The target is protein ApaG from Candidatus Mesenet.

Target sequence: MSLELQYSCITNEIRVTVQPPFYVDERSTPHKDRYAWFYCIKIKNNGCLTVQLLKRYWKLIDYTGKVDEISEIGIMGEQPILRPGEVFEYISGTYLNAPSGIMQGKYEFISDNSELFEVKIPLFSLDSPYMNKRPH

Starting binder: MLKYIKIKIPNLSPNKDAVIEAMKEVLEIVEEENEDLEIIQIEALYKTDEDGELVVLIIVTFRDYKD

Modelled complex:
Amino acid sequence: MSLELQYSCITNEIRVTVQPPFYVDERSTPHKDRYAWFYCIKIKNNGCLTVQLLKRYWKLIDYTGKVDEISEIGIMGEQPILRPGEVFEYISGTYLNAPSGIMQGKYEFISDNSELFEVKIPLFSLDSPYMNKRPH
Amino acid sequence: MLKYIKIKIPNLSPNKDAVIEAMKEVLEIVEEENEDLEIIQIEALYKTDEDGELVVLIIVTFRDYKD
């Protein structure tokens, strides 16, 4: 109830917050060995400069140690510009072939003084009710 | 090769639960009609359309191993 856990970190006055992932139970498809989660991400500019998100990088590591990396220009084709105090939110969904794993990542931003910088996405876990069912 | 489906949902409540339910419905439809494609991710964000109305944009990303 009290979400003791929002995953949050701040880099160069840009705060990234990830709500605990929500496991998507009861899929209507016949493919049972896929596991899915939704999670809400909030990016807030706590700084004094206007910034623009340029790229996003994800690293996904499942329970078996399998690593997937994704690099994209923008988020869903958007390169949001954030003025001081502004927020950008989106919901993302991810699949694993394993009942648990972790995600981490980063964004690349540019400030209006032309400095490129990275903003960390806090590491967060993907947990499911089936984590202990097939541990290997 | 990645492929994309983009869906705009006008006048959806700016409620996370409503958006998540819409995403679940989109996934169900896409998976039923495209059993051979591997869905990589589904994402949603709010946008303002040309009329100033809030819409939810949902994008489903597939991996197509044919090319």

All structures and changes in binding below are computed predictions, not measurements.

## Candidate 1: Q41E

If you tried Q41E in the binder's second strand, what would you anticipate for binding?

Result: A predicted decline from the parent, meaning the best design so far. Q41 only grazes the target's R56, E72 and G93, and with glutamate no reliable complex is modelled. Repulsion from E72 is a possible cause.

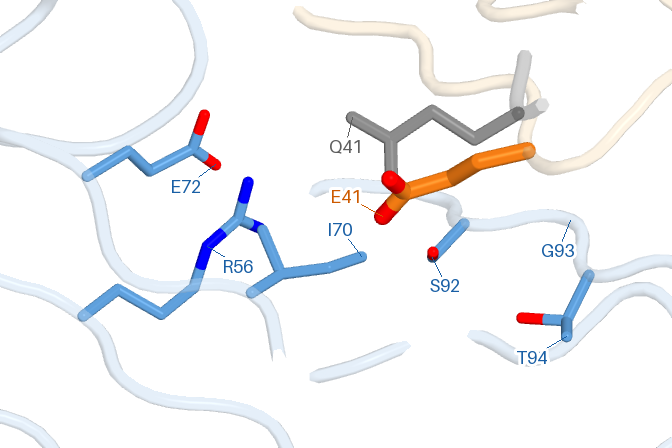
Q41E near the target's R56, E72 and G93, with the old side chain gray, the new one orange and target residues blue. Each close-up shows one of several predicted models, with close polar atoms joined by dashes; a bond that most other predictions lack is treated as absent in the text.

## Candidate 2: I42W

Does I42W leave the binder better or worse than the parent?

Result: Worse, by prediction. In the second strand, I42 rests against the target's F38 and forms a backbone hydrogen bond with G93. Tryptophan yields no trustworthy placement, perhaps because it is too bulky.

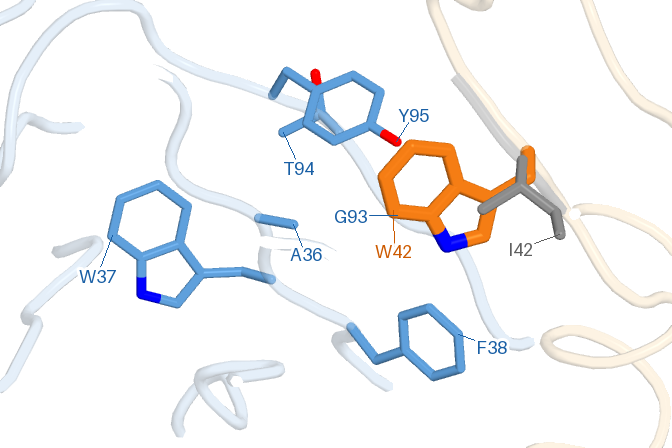
I42W with the target's F38, G93 and Y95.

## Candidate 3: L45R

Does L45R leave binding unchanged?

Result: No, predicted binding goes up. Second-strand L45 packs against the target's M76 and Y90. Arginine keeps both, reaches F88 and forms a salt bridge with E78. Its long chain and charged tip seem suited to a hydrophobic patch bordered by an acid. L45R is carried forward.

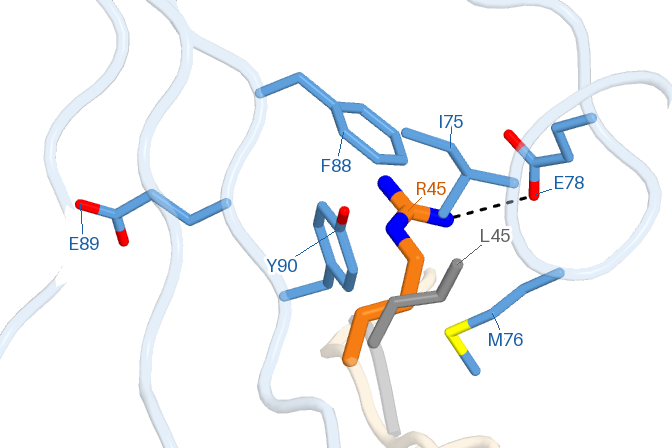
L45R among the target's M76, E78, F88 and Y90.

## Candidate 4: M23L

Does M23L, in the first helix, make this a weaker binder?

Result: Yes, it is predicted to be weaker. Both side chains touch the target's F38 and I91, but the binder's L27 loses contact with F38. Branched leucine may fit less well than flexible methionine.

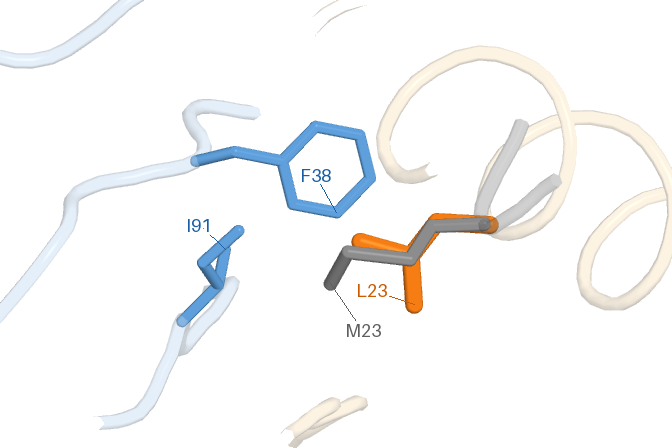
M23L beside the target's F38 and I91.

## Candidate 5: R45Y

Does R45Y disrupt association with the target?

Result: Yes, modelled association suffers. Tyrosine still lies against the target's M76, F88 and Y90, but the salt bridge to E78 becomes a neutral hydrogen bond. Losing the charge pair probably matters.

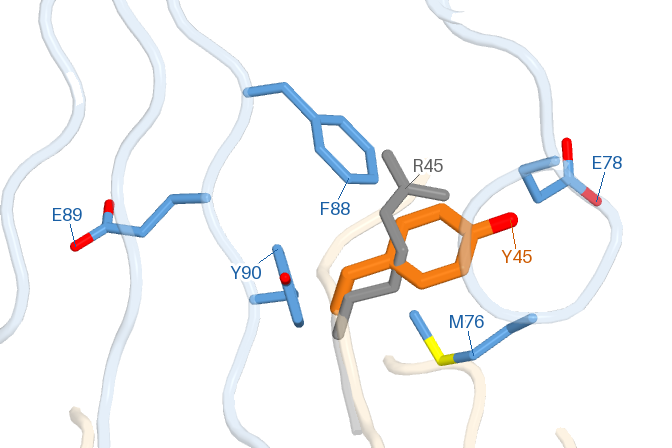
R45Y with the target's M76, E78, F88 and Y90.

## Candidate 6: I42T

What would you expect from I42T?

Result: Essentially no predicted change. Threonine retains the F38 contact and backbone bond to G93 on the target, trading packing against G93 for a hydrogen bond to Y95. Like isoleucine, it branches at the beta carbon, which suits a strand. The parent keeps I42.

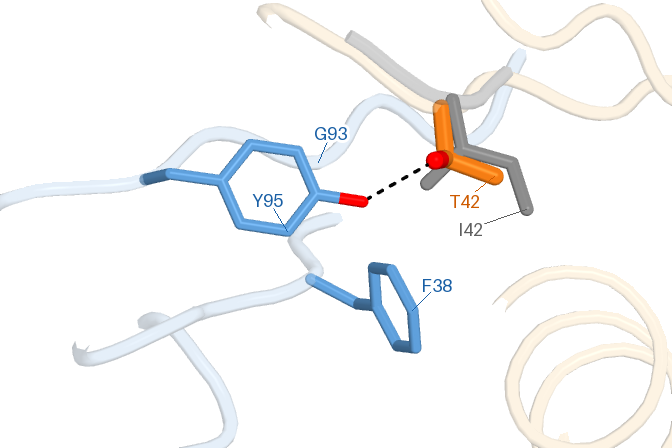
I42T beside the target's F38, G93 and Y95.

## Candidate 7: R45W

Is binding better or worse with R45W?

Result: It is computed to be worse. Tryptophan touches the target's E78, F88 and Y90, but gives up the salt bridge and the M76 contact. Neither aromatic replacement matches arginine, again suggesting that charge counts here.

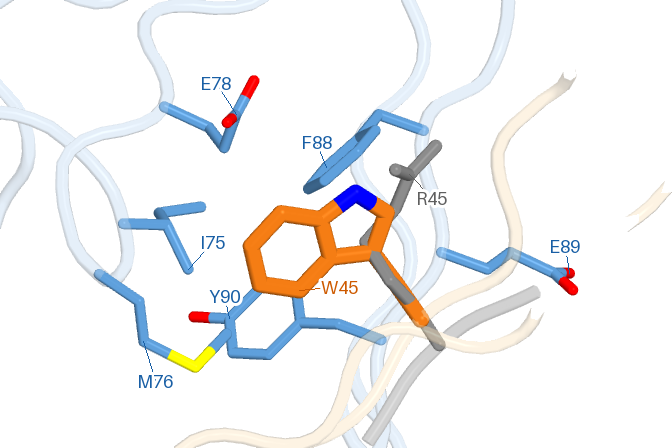
R45W near the target's M76, E78, F88 and Y90.

## Candidate 8: M23F

Does binding stay the same with M23F?

Result: No, predicted binding goes down. Phenylalanine keeps methionine's contacts with the target's F38 and I91, yet the binder's K24, L27 and I42 all lose touch with F38. Like leucine, the ring appears to disturb the packing around it.

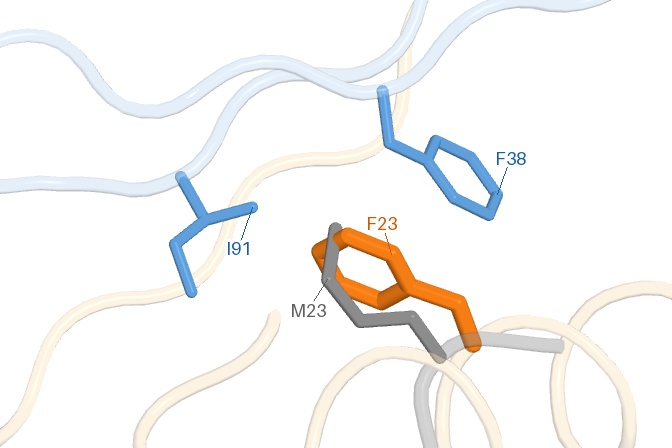
M23F next to the target's F38 and I91.

## Candidate 9: Q41V

Does Q41V weaken the binder?

Result: No, modelled binding is about level. In the current parent, Q41 hydrogen-bonds to the target's E72, whereas valine merely brushes S92 and G93. That bond seems dispensable, though without a gain the parent retains Q41.

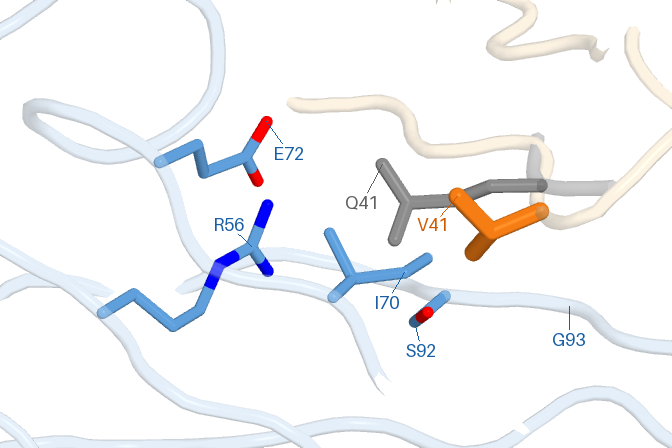
Q41V near the target's E72, S92 and G93.

## Candidate 10: I20L

Does I20L interfere with association?

Result: No, predicted association is essentially unaffected. From the first helix, I20 contacts the target's F22 and F38, while leucine contacts F38 and I91. One hydrophobic contact seems to offset the other, and I20 stays.

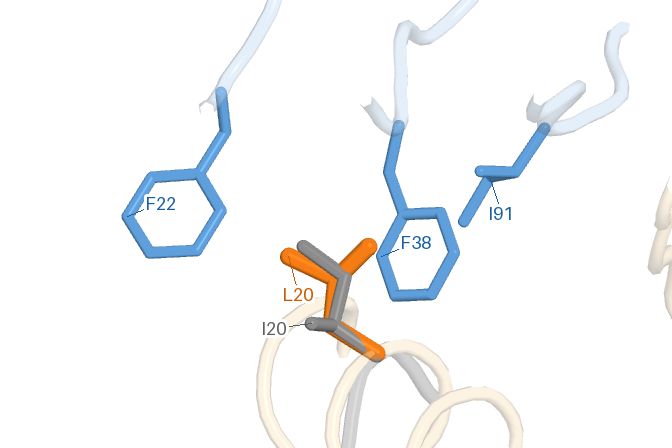
I20L among the target's F22, F38 and I91.

## Candidate 11: Q41D

What outcome would you anticipate for Q41D?

Result: A decline in computed binding. Glutamine's hydrogen bond to the target's E72 gives way to a negative charge close to that acid. Since both acids fare worse while valine is tolerated, repulsion is a likelier cause than the missing bond.

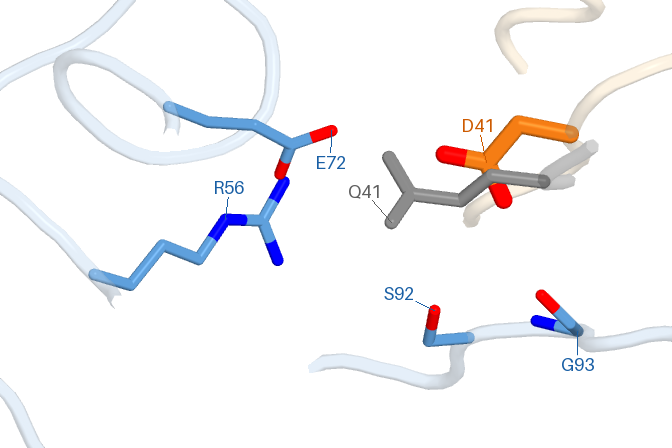
Q41D with the target's R56 and E72.

## Candidate 12: A44G

Does A44G leave binding better or worse than the parent's?

Result: Better, by prediction. Both residues make the same backbone hydrogen bond from the second strand to the target's I91, so local contacts do not explain the gain. Removing the methyl group may let the first helix settle, as the binder's I20, K24 and E28 gain contacts with the target's I91, E26 and R27, respectively. A44G joins L45R in the parent.

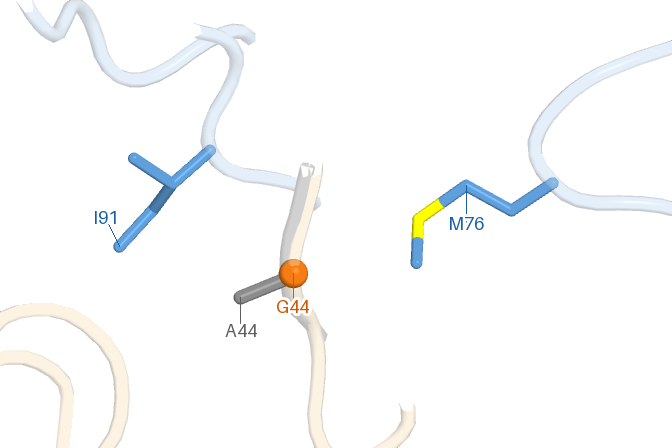
A44G beside the target's M76 and I91.

## Candidate 13: I42L

Does I42L leave binding as it is?

Result: No, predicted binding falls sharply. Leucine preserves the F38 contact and backbone bond to G93 on the target, losing only the packing against G93. Threonine loses that too without penalty, so the contacts do not account for the drop. Leucine's lack of a beta branch may be responsible.

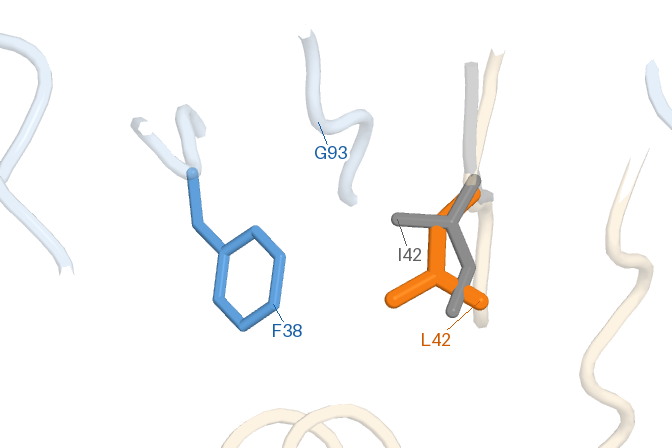
I42L with the target's F38 and G93.

## Candidate 14: E43D

Does E43D make the binder weaker?

Result: No, it is predicted to be stronger. At this second-strand position, both acids form a salt bridge with the target's R56, hydrogen-bond to S92 and lie against M76 and Y90. Aspartate only sheds the packing against S92, so the contacts offer no clear explanation. A shorter chain may hold the same bonds with less loss of flexibility. The parent takes on E43D.

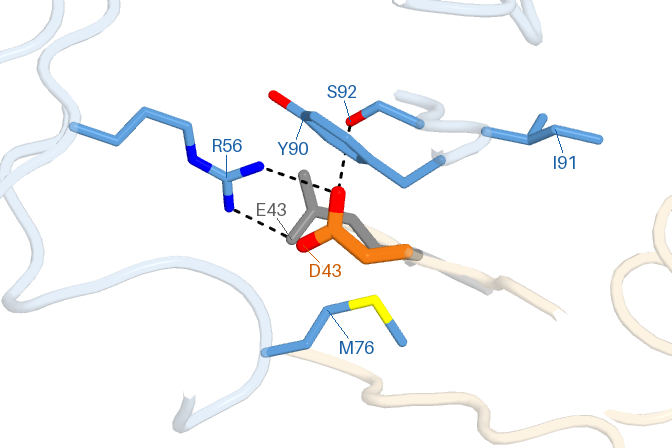
E43D among the target's R56, M76, Y90 and S92.

## Candidate 15: I42K

Does I42K disrupt the binder's association with the target?

Result: Yes, severely in the model. Lysine keeps isoleucine's contacts and adds a salt bridge to the target's E26 and a hydrogen bond to Y95. However, the binder's K24 loses its own bridge to E26. Lysine also lacks a beta branch, and its charge may be costly beside the target's F38. Extra contacts need not mean a better fit.

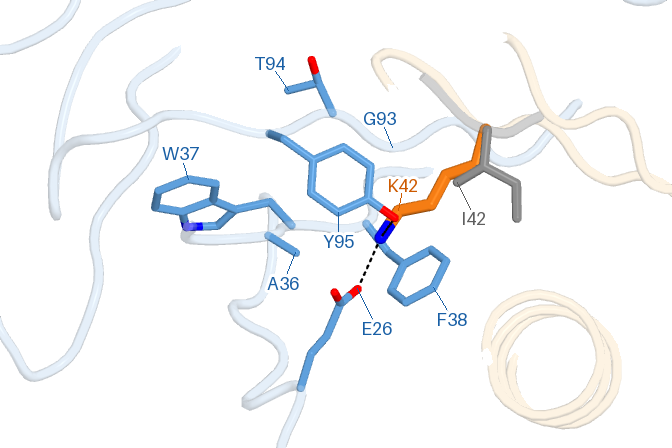
I42K with the target's E26, F38, G93 and Y95.

## Candidate 16: R63S

If you tried R63S in the third strand, what would you expect?

Result: A predicted decline. R63 forms a salt bridge with the target's D68 and a hydrogen bond to the backbone of E69. Short, uncharged serine makes no lasting contact, which probably explains the loss.

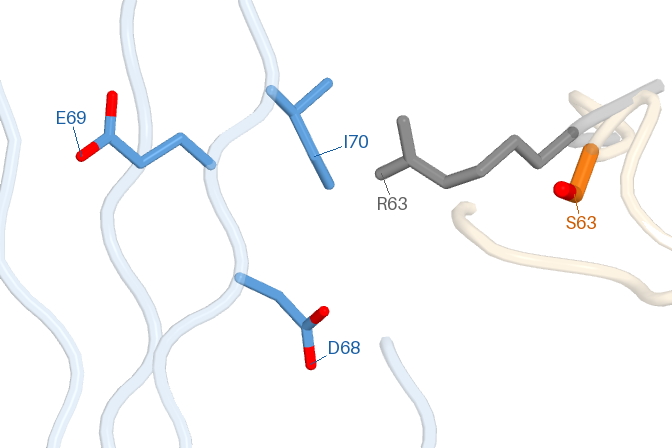
R63S near the target's D68 and E69.

## Candidate 17: E31F

Is the binder better or worse with E31F?

Result: Worse in predicted binding. From the first helix, E31 forms salt bridges with the target's R27 and R34 and a hydrogen bond with Y95. Phenylalanine leans on R34 and Y95 but supplies none of these bonds, suggesting that this basic patch prefers an acid.

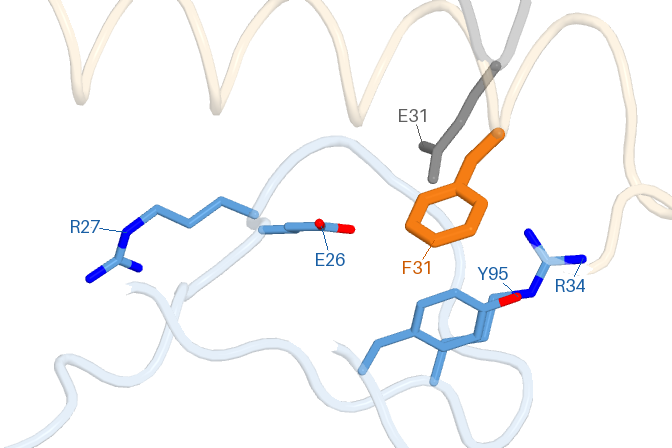
E31F beside the target's R27, R34 and Y95.

## What the predictions favor

The best design is candidate 14, which carries L45R, A44G and E43D and is predicted to bind far better than the starting binder.

Final binder: MLKYIKIKIPNLSPNKDAVIEAMKEVLEIVEEENEDLEIIQIDGRYKTDEDGELVVLIIVTFRDYKD

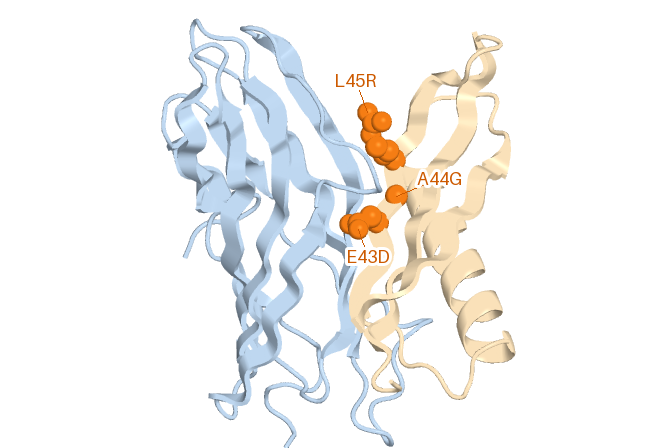
The final complex, with the target pale blue, the binder pale orange and side chains that differ from the start as orange spheres.

The predictions favor a binder that pairs its second strand with the target's, through backbone bonds from positions 42 and 44 to G93 and I91. Binder position 42 does best with a compact, beta-branched residue, isoleucine or threonine, and position 44 prefers glycine to alanine. The first helix covers the target's F38 and I91, with methionine favored at binder position 23 and either isoleucine or leucine at 20.

Around this core, the models favor complementary charges: binder D43 facing the target's R56, R45 reaching across M76, F88 and Y90 to E78, R63 meeting D68, and E31 pairing with R27 and R34. Binder position 41 accepts neutral glutamine or valine.

In the binder, the predictions argue against acids at 41, leucine, lysine or tryptophan at 42, leucine or phenylalanine at 23, and trading the charges at 31, 45 or 63 for neutral side chains.